Nanobody substitutions against the toxin RelE

The site on the bacterial toxin RelE posed a problem of mixed chemistry. It spanned helices, a strand and the start of the chain, with hydrophobic side chains lying among acidic and other polar ones. A binder had to cover the nonpolar surface without leaving nearby charges short of water or a partner.

Target sequence: MYELILSPDAEKALSKLQRSDRKLFKQIASAIDQLAGDPFLGKPLVENLKGFHSYRVRDYRILYEIENKFLRVLILQIQHRKEVYR

Starting nanobody (VHH) sequence: QVQLQESGGGLVQAGGSLRLSCAASGNTGILLYMGWYRQAPGKEREFVASIRLSGKTDYADSVKGRFTISRDNAKNTVYLQMNSLKPEDTAVYYCAVSRSLSSSRDGGFDYWGQGTQVTVSS

In silico complex, binder last:
């Protein structure tokens, strides 16, 4: 199992979801558990985002980085997929 | 920083019940892991139960079926419902929380409470 850490941006997004959409909050919390167990479940990204992974939960994505040498996962962003283009 | 306040300890007869609470306050962030540990006189601190942000739980074998851990994420509070208490459950109970998620039961948590005494008499 990997050590999993949230970035400040990811913490802020989760706090907002906890207040606005309790069901989605629980789904993302469950996804975080799954990624800590197997961080390769998400899709590896390419080109300018090479080295990062993405895991989809409904209309949201979890953007994260795997530091395999340290058995560590850093959750970078949790955001609605449409807002990715802004 | 984060402050932890335990409550609910006390003296109870064997077979009785107690409910422990621990509220986290301050700059908590998102607490991915919350748990309870205990330490009896002359013994090392031992794992009792843990609960993740998702609600996934883990229990020491000695308390399975008797203790139930739960959390209220909105209040940053973790609870331990202790039923069918035995004299062997007598200890100081500590809550602990972490902003990181880890598989370790060894108590590498970011923050610890000061403890609450639970005494179970025969």
């Amino acid at each position: 199992m990997y050590e999993l850490i949230l970035s400040p941006d990811a913490e802020k997004a989760l706090s907002k979801l906890q207040r606005s959409d309790r069901k989605l909050f629980k789904q993302i919390a469950s996804a975080i558990d799954q990624l800590a167990g197997d961080p390769f479940l998400g899709k590896p990204l390419v080109e300018n985002l090479k080295g990062f992974h993405s895991y989809r939960v409904r209309d949201y994505r979890i953007l994260y980085e795997i530091e395999n040498k340290f058995l560590r996962v850093l959750i970078l962003q949790i955001q609605h997929r449409k807002e990715v283009y802004r | 920083q984060v402050q932890l306040q335990e409550s609910g300890g006390g003296l109870v007869q064997a077979g009785g019940s107690l409910r422990l609470s621990c509220a986290a306050s301050g700059n908590t962030g998102i607490l991915l892991y919350m748990g309870w540990y205990r330490q009896a006189p002359g013994k090392e601190r031992e794992f009792v139960a843990s609960i993740r942000l998702s609600g996934k739980t883990d229990y020491a074998d000695s308390v399975k079926g008797r203790f139930t851990i739960s959390r209220d994420n909105a209040k940053n509070t973790v609870y331990l419902q202790m039923n069918s208490l035995k004299p062997e459950d007598t200890a100081v109970y500590y809550c602990a929380v972490s902003r990181s998620l880890s598989s370790s039961r060894d108590g590498g948590f970011d923050y610890w409470g000061q403890g609450t005494q639970v005494t179970v008499s025969s």

Residues are numbered sequentially along each chain, not by an antibody numbering scheme. All structures and binding outcomes described here were computed, and none was measured.

In the starting model, the binder's CDR1 placed I30 against target L6, E11 and L14, and L32 against target L6. In CDR2, R52 formed a salt bridge with target D33 and lay against it and target M1, L53 covered target F25 and A29, and S54 rested on target A29 while hydrogen bonding to D33. Framework N73 made a backbone hydrogen bond to target Q18. In CDR3, S100 met target E3, S103 met target M1, and L101 paired its backbone with that of target L4. Each candidate was built from, and compared with, the best design up to that point, called the reference. Substitutions always refer to the binder.

1. The first candidate combined S100->A and S102->R in CDR3, where S100 had rested on target E3 and S102 had only grazed target M1. Predicted affinity was essentially unchanged, and the starting design remained the reference. R102 formed a salt bridge with target E3, but A100 only brushed target E3, L4 and I5, and binder S103 lost its packing on target M1. The new charge pair may have been offset by the looser contacts beside it.

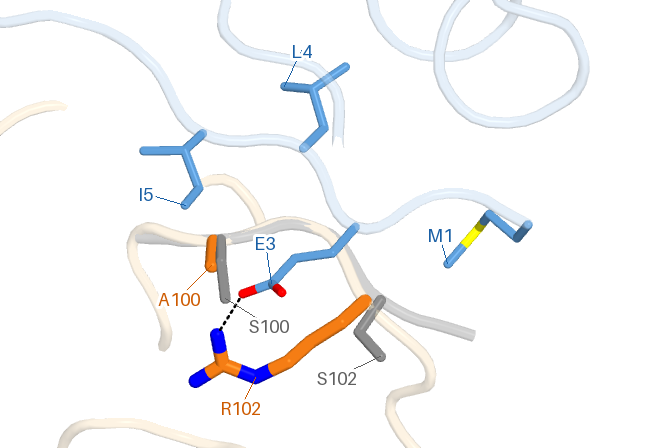
S100->A and S102->R with target M1, E3, L4 and I5; in the close-ups, old side chains are gray, new ones orange and target residues blue. These views use one predicted model apiece and draw its polar contacts as dashes; the text goes by what most predictions agree on, which may be fewer bonds.

2. S102->R was next paired with K56->S in CDR2. K56 had made only glancing contact with target D33, as had S102 with target M1. The result was a predicted gain, and both substitutions entered the reference. R102 again lay against target E3 and formed a salt bridge, while S56 stayed at the fringe of target D33. A long, positive side chain suited that acidic strand residue, and this time binder S100 was retained. Neither substitution was tested alone, however, so the credit belonged to the pair.

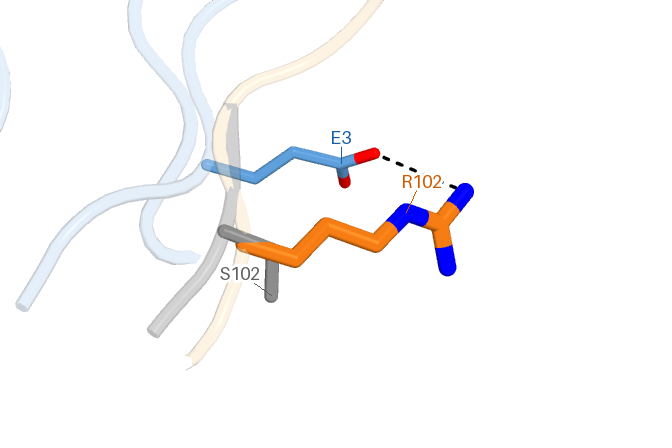
S102->R shown with target E3.

3. Y33->L replaced a CDR1 tyrosine that had no steady contact with the target. It was expected to enhance affinity greatly and was carried forward. L33 made no steady contact either. Elsewhere, binder L101 came to rest on target M1, and binder R52 stopped packing against target D33 while keeping its salt bridge. Direct contacts did not explain so large an effect; the smaller side chain may have let the neighboring loops settle differently.

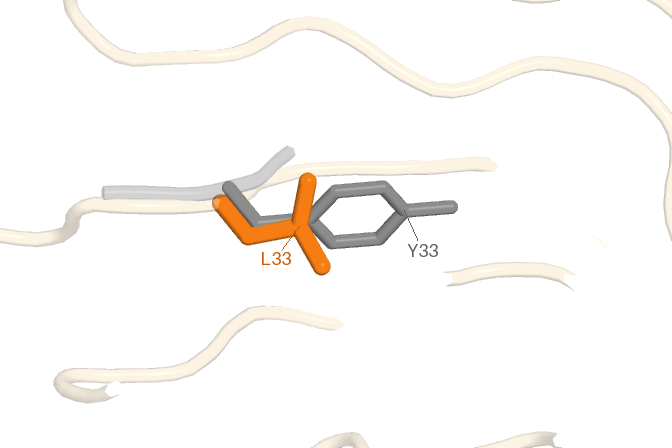
Y33->L, with no target residue close enough to be drawn.

4. S56->Y put a large aromatic residue in CDR2, where the serine had only skimmed target D33. The computed effect was neutral, so the reference kept S56. The tyrosine made no more contact than the serine had, suggesting that this position lay too near the rim for extra bulk to matter.

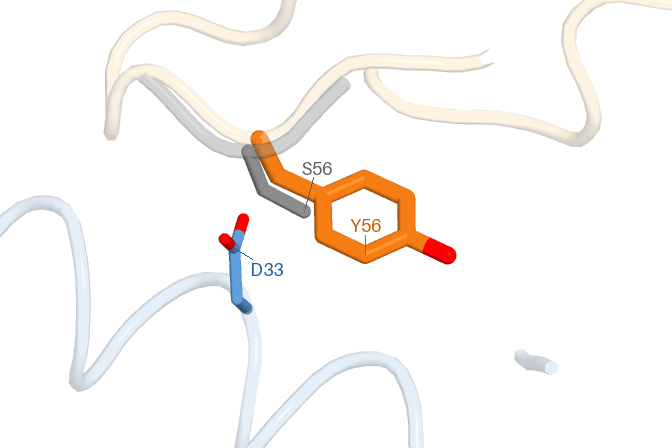
S56->Y shown with target D33.

5. L53->M changed the CDR2 leucine that covered F25 and A29 on a target helix. This was computed to be unfavorable and was not kept. Methionine reached the same residues, and binder N73 gained packing on target F25, so no missing contact accounted for the result. Branched leucine may have fitted this nonpolar patch more snugly than the more flexible methionine.

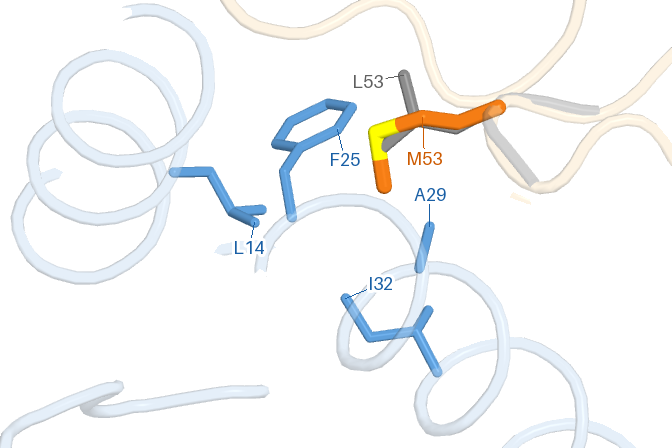
L53->M shown with target L14, F25, A29 and I32.

6. I30->L in CDR1 came together with L101->D in CDR3. I30 had lain against target L6, E11 and L14, while L101 had covered target M1 and paired with the backbone of target L4. A large predicted loss left the reference as it was. L30 retained target E11 and L14 and added a backbone hydrogen bond to E11, but no longer packed on target L6. D101 preserved the backbone pairing, yet gave up target M1 and brought a negative charge close to target D33. Repulsion and reduced hydrophobic packing were both plausible causes, and the pair could not separate them.

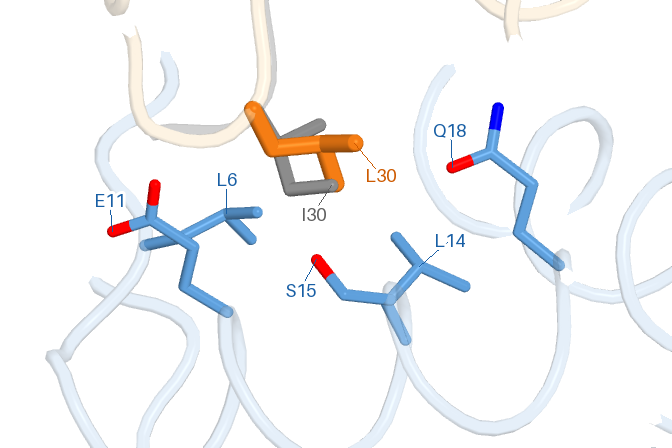
I30->L shown with target L6, E11, L14, S15 and Q18.

7. This candidate carried R52->I, L101->R and S103->M. R52 had supplied the salt bridge to target D33, L101 had engaged target M1 and the L4 backbone, and S103 had lightly touched target M1. Together the substitutions were expected to reduce affinity sharply, and none was retained. The complex could not be modelled with confidence, so no new contacts could be assigned. Removing the positive partner of target D33 and putting a charge in place of a packed leucine could each have contributed.

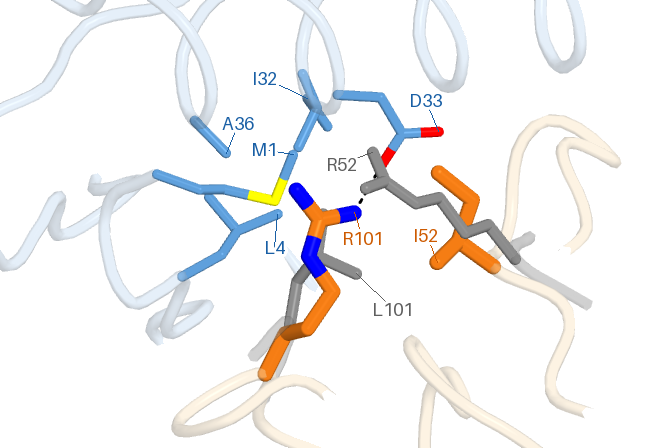
L101->R and R52->I shown with target M1, L4, I32, D33 and A36.

8. G29->A and I30->V altered adjacent CDR1 residues. The glycine had been in marginal contact with target E11, and the isoleucine had packed against target L6, E11 and L14. The pair gave a predicted loss and was set aside. A29 only brushed target E11 and S15, while V30 held target L6 and E11 but fell short of L14. The shorter side chain may have left the hydrophobic patch underfilled, although replacing the glycine could also have constrained the loop.

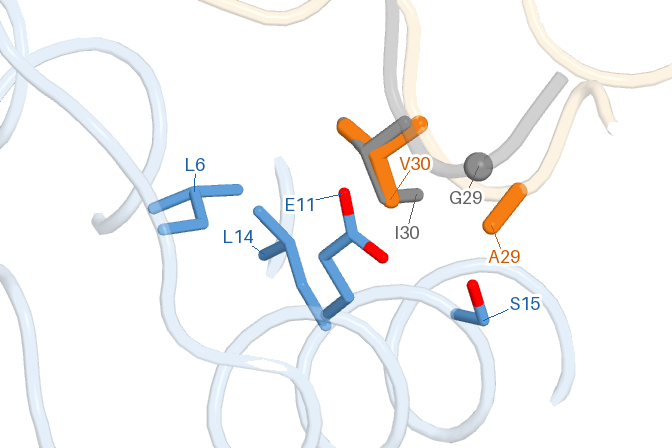
I30->V and G29->A shown with target L6, E11, L14 and S15.

9. I30->M and L101->K replaced the isoleucine on target L6, E11 and L14 and the leucine at target M1 and L4. The computed outcome was strongly unfavorable, and the reference stood. No reliable binding arrangement emerged. As with aspartate and arginine earlier, a charge at binder position 101 accompanied a large predicted loss, which was consistent with a need for nonpolar packing there. The methionine's share remained unknown.

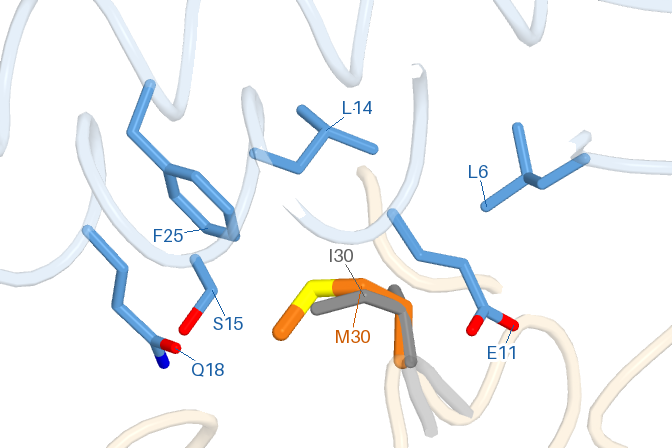
I30->M shown with target L6, E11, L14, S15, Q18 and F25.

10. L101->F was made alone, exchanging the leucine that covered target M1 and paired with target L4 for a larger, aromatic residue. Predicted affinity fell steeply, so leucine stayed. F101 kept both interactions and also reached target A36, while binder R52 and N73 gained packing on target D33 and F25, respectively. These added contacts did not explain the loss. The rigid ring may have fitted the space poorly, which would mean that position 101 required a particular size and shape as well as hydrophobicity.

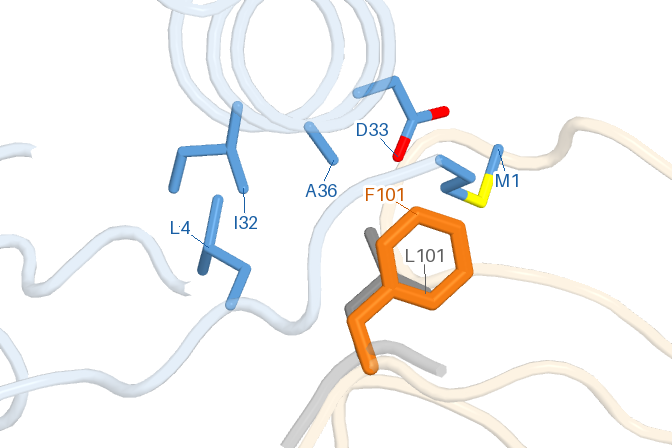
L101->F shown with target M1, L4, I32, D33 and A36.

11. I30->M, S100->E and L101->D were combined. In the reference, I30 lay on target L6, E11 and L14, S100 skirted target E3, L4 and I5, and L101 met target M1 and the L4 backbone. This candidate was expected to reduce affinity substantially and went no further. M30 kept the isoleucine's contacts, reached target S15 and made a backbone hydrogen bond to target E11. E100 packed on target I5, and binder S54 on target D33. However, E100 sat near target E3, and D101, still paired with the L4 backbone, sat near target D33 and had lost M1. Placing acids beside acids probably outweighed any benefit from the added packing.

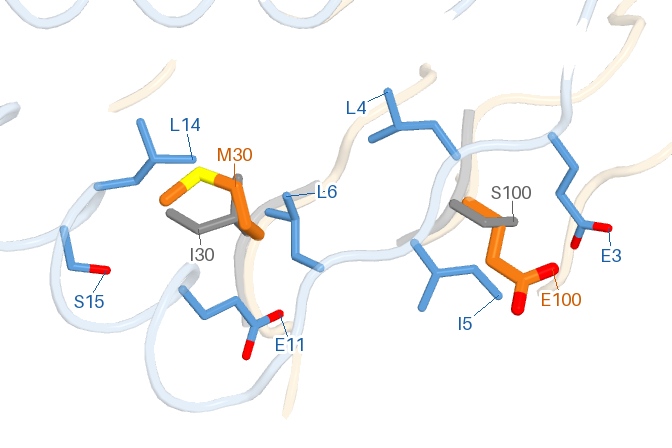
I30->M and S100->E shown with target E3, L4, I5, L6, E11, L14 and S15.

12. I30->S and S100->H changed the isoleucine against target L6, E11 and L14 and the serine lightly touching target E3, L4 and I5. They brought a large predicted loss, and neither was adopted. The modelled placement was too uncertain to read contacts from. A small polar serine would be expected to cover the target leucines poorly, though the bulkier histidine beside the target strand might also have interfered.

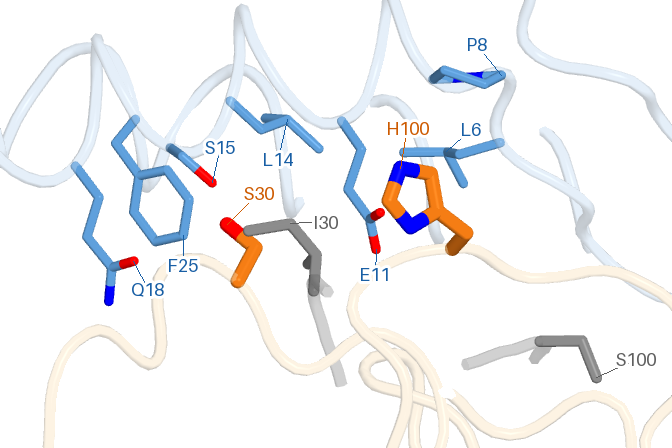
I30->S and S100->H shown with target L6, P8, E11, L14, S15, Q18 and F25.

13. S103->D and D106->T moved a negative charge within CDR3. S103 had only grazed target M1, and D106 had no steady target contact. The pair was computed to be favorable and became part of the reference. D103 remained at the edge of target M1, and T106 found no lasting partner, so the contacts offered no explanation. A change in loop shape or charge distribution was possible. Evidently an added acid could be accommodated at this peripheral position.

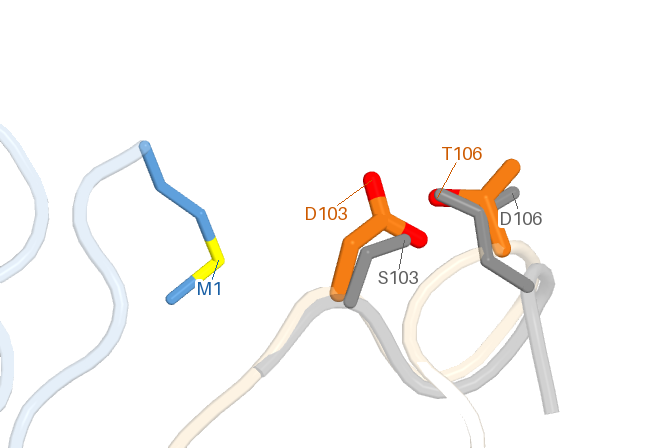
S103->D and D106->T shown with target M1.

14. T57->A in CDR2 accompanied S104->G and G108->N in CDR3. None of the original residues had been in steady contact with the target. The set was expected to enhance affinity, and all three were carried forward. The replacements also made no steady contacts, so any benefit was presumably indirect. Moving a glycine within CDR3 could have changed the loop's preferred conformation, but no single substitution could be credited.

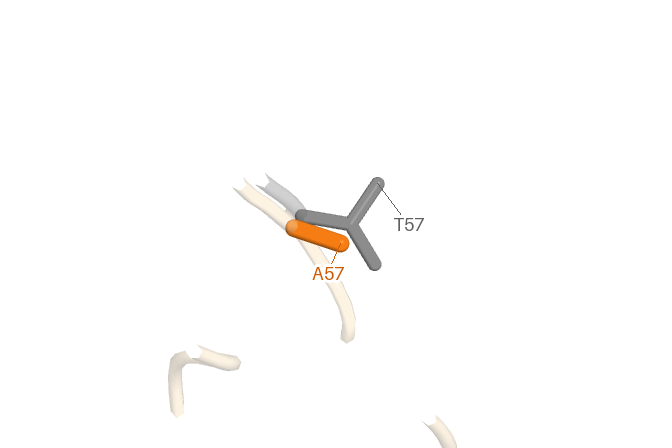
T57->A, with no target residue near enough to be shown.

15. S54->V and L101->G were tested together. S54 had rested on target A29 and hydrogen bonded to target D33, and L101 had packed on target M1 while pairing with target L4. The prediction was a large loss, leaving the reference unchanged. V54 contacted target K26 and A29 but lacked the hydroxyl for the hydrogen bond. G101 kept the backbone pairing but had no side chain to cover target M1. New packing of binder L32 on target L4 and binder R52 on target D33 apparently did not compensate for these deficits.

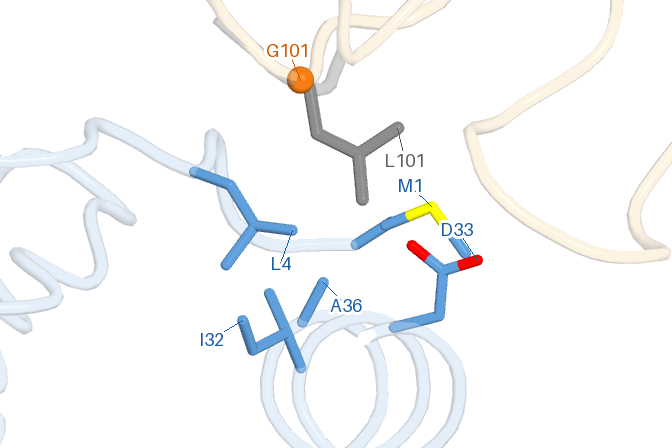
L101->G shown with target M1, L4, I32, D33 and A36.

16. S54->K was paired with R99->H. The serine had contacted target A29 and D33, whereas the CDR3 arginine had only brushed target L4 and E11. This combination was computed to be highly unfavorable and was dropped. It yielded no trustworthy model of the complex. Although lysine could in principle pair with target D33, it may have been too long for a position so close to the helix. As with valine, the hydroxyl was gone, and the accompanying substitution prevented a firm assignment.

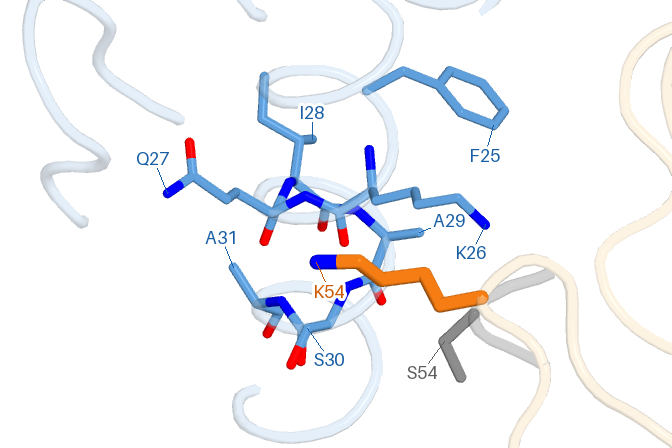
S54->K laid onto the earlier design's pose, shown with target F25, K26, Q27, I28, A29, S30 and A31.

17. L32->I moved the branch point of the CDR1 side chain that packed against target L6. It was expected to reduce affinity, and the reference kept leucine. I32 still contacted target L6, but nearby binder I30 lost the packing it had by then made on target S15. Branching closer to the backbone may have shifted the loop enough to loosen its fit.

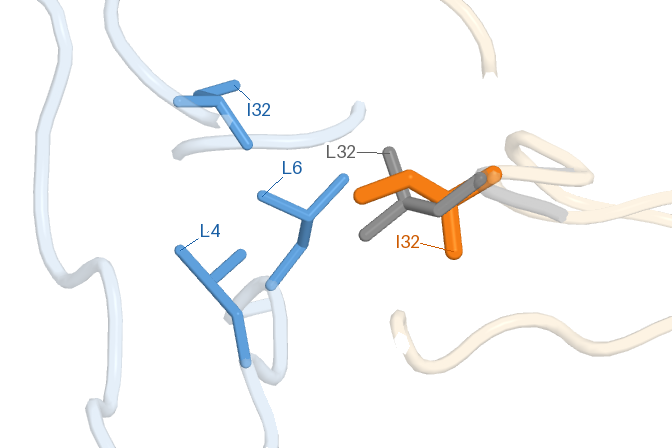
L32->I shown with target L4, L6 and I32.

The best design overall was candidate 14, which carried Y33->L, K56->S, T57->A, S102->R, S103->D, S104->G, D106->T and G108->N. It showed a large predicted gain over the starting nanobody, and its interface was modelled with confidence.

Final sequence: QVQLQESGGGLVQAGGSLRLSCAASGNTGILLLMGWYRQAPGKEREFVASIRLSGSADYADSVKGRFTISRDNAKNTVYLQMNSLKPEDTAVYYCAVSRSLRDGRTGNFDYWGQGTQVTVSS

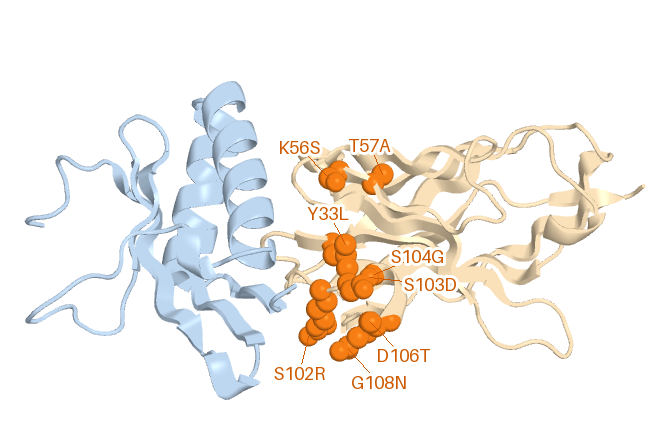
The whole final complex, with the target pale blue, the binder pale orange and the side chains that differ from the start as orange spheres.

The predictions favored a binder that met this target with closely fitted aliphatic side chains. In the final model, binder I30 lay on target L6, E11 and S15, L32 on target L6, and L53 on target F25 and A29. Binder L101 covered target M1 while its backbone paired with target L4. Single substitutions supported leucine at positions 32, 53 and 101, where even other hydrophobic residues lowered predicted affinity. The case for isoleucine at 30 rested on combined changes.

Around that core, the favored design gave the target's acids complementary partners: binder R52 and the small hydroxyl side chain of S54 for target D33, and binder R102, with S100 alongside, for target E3. Framework N73 kept its backbone hydrogen bond to target Q18. The predictions argued against an aromatic ring at binder position 101 and, from combined changes, against charge or glycine there, an acid at 100, and replacement of R52 or S54. They left the most room for improvement at positions with little or no direct contact, notably leucine in place of tyrosine at binder position 33.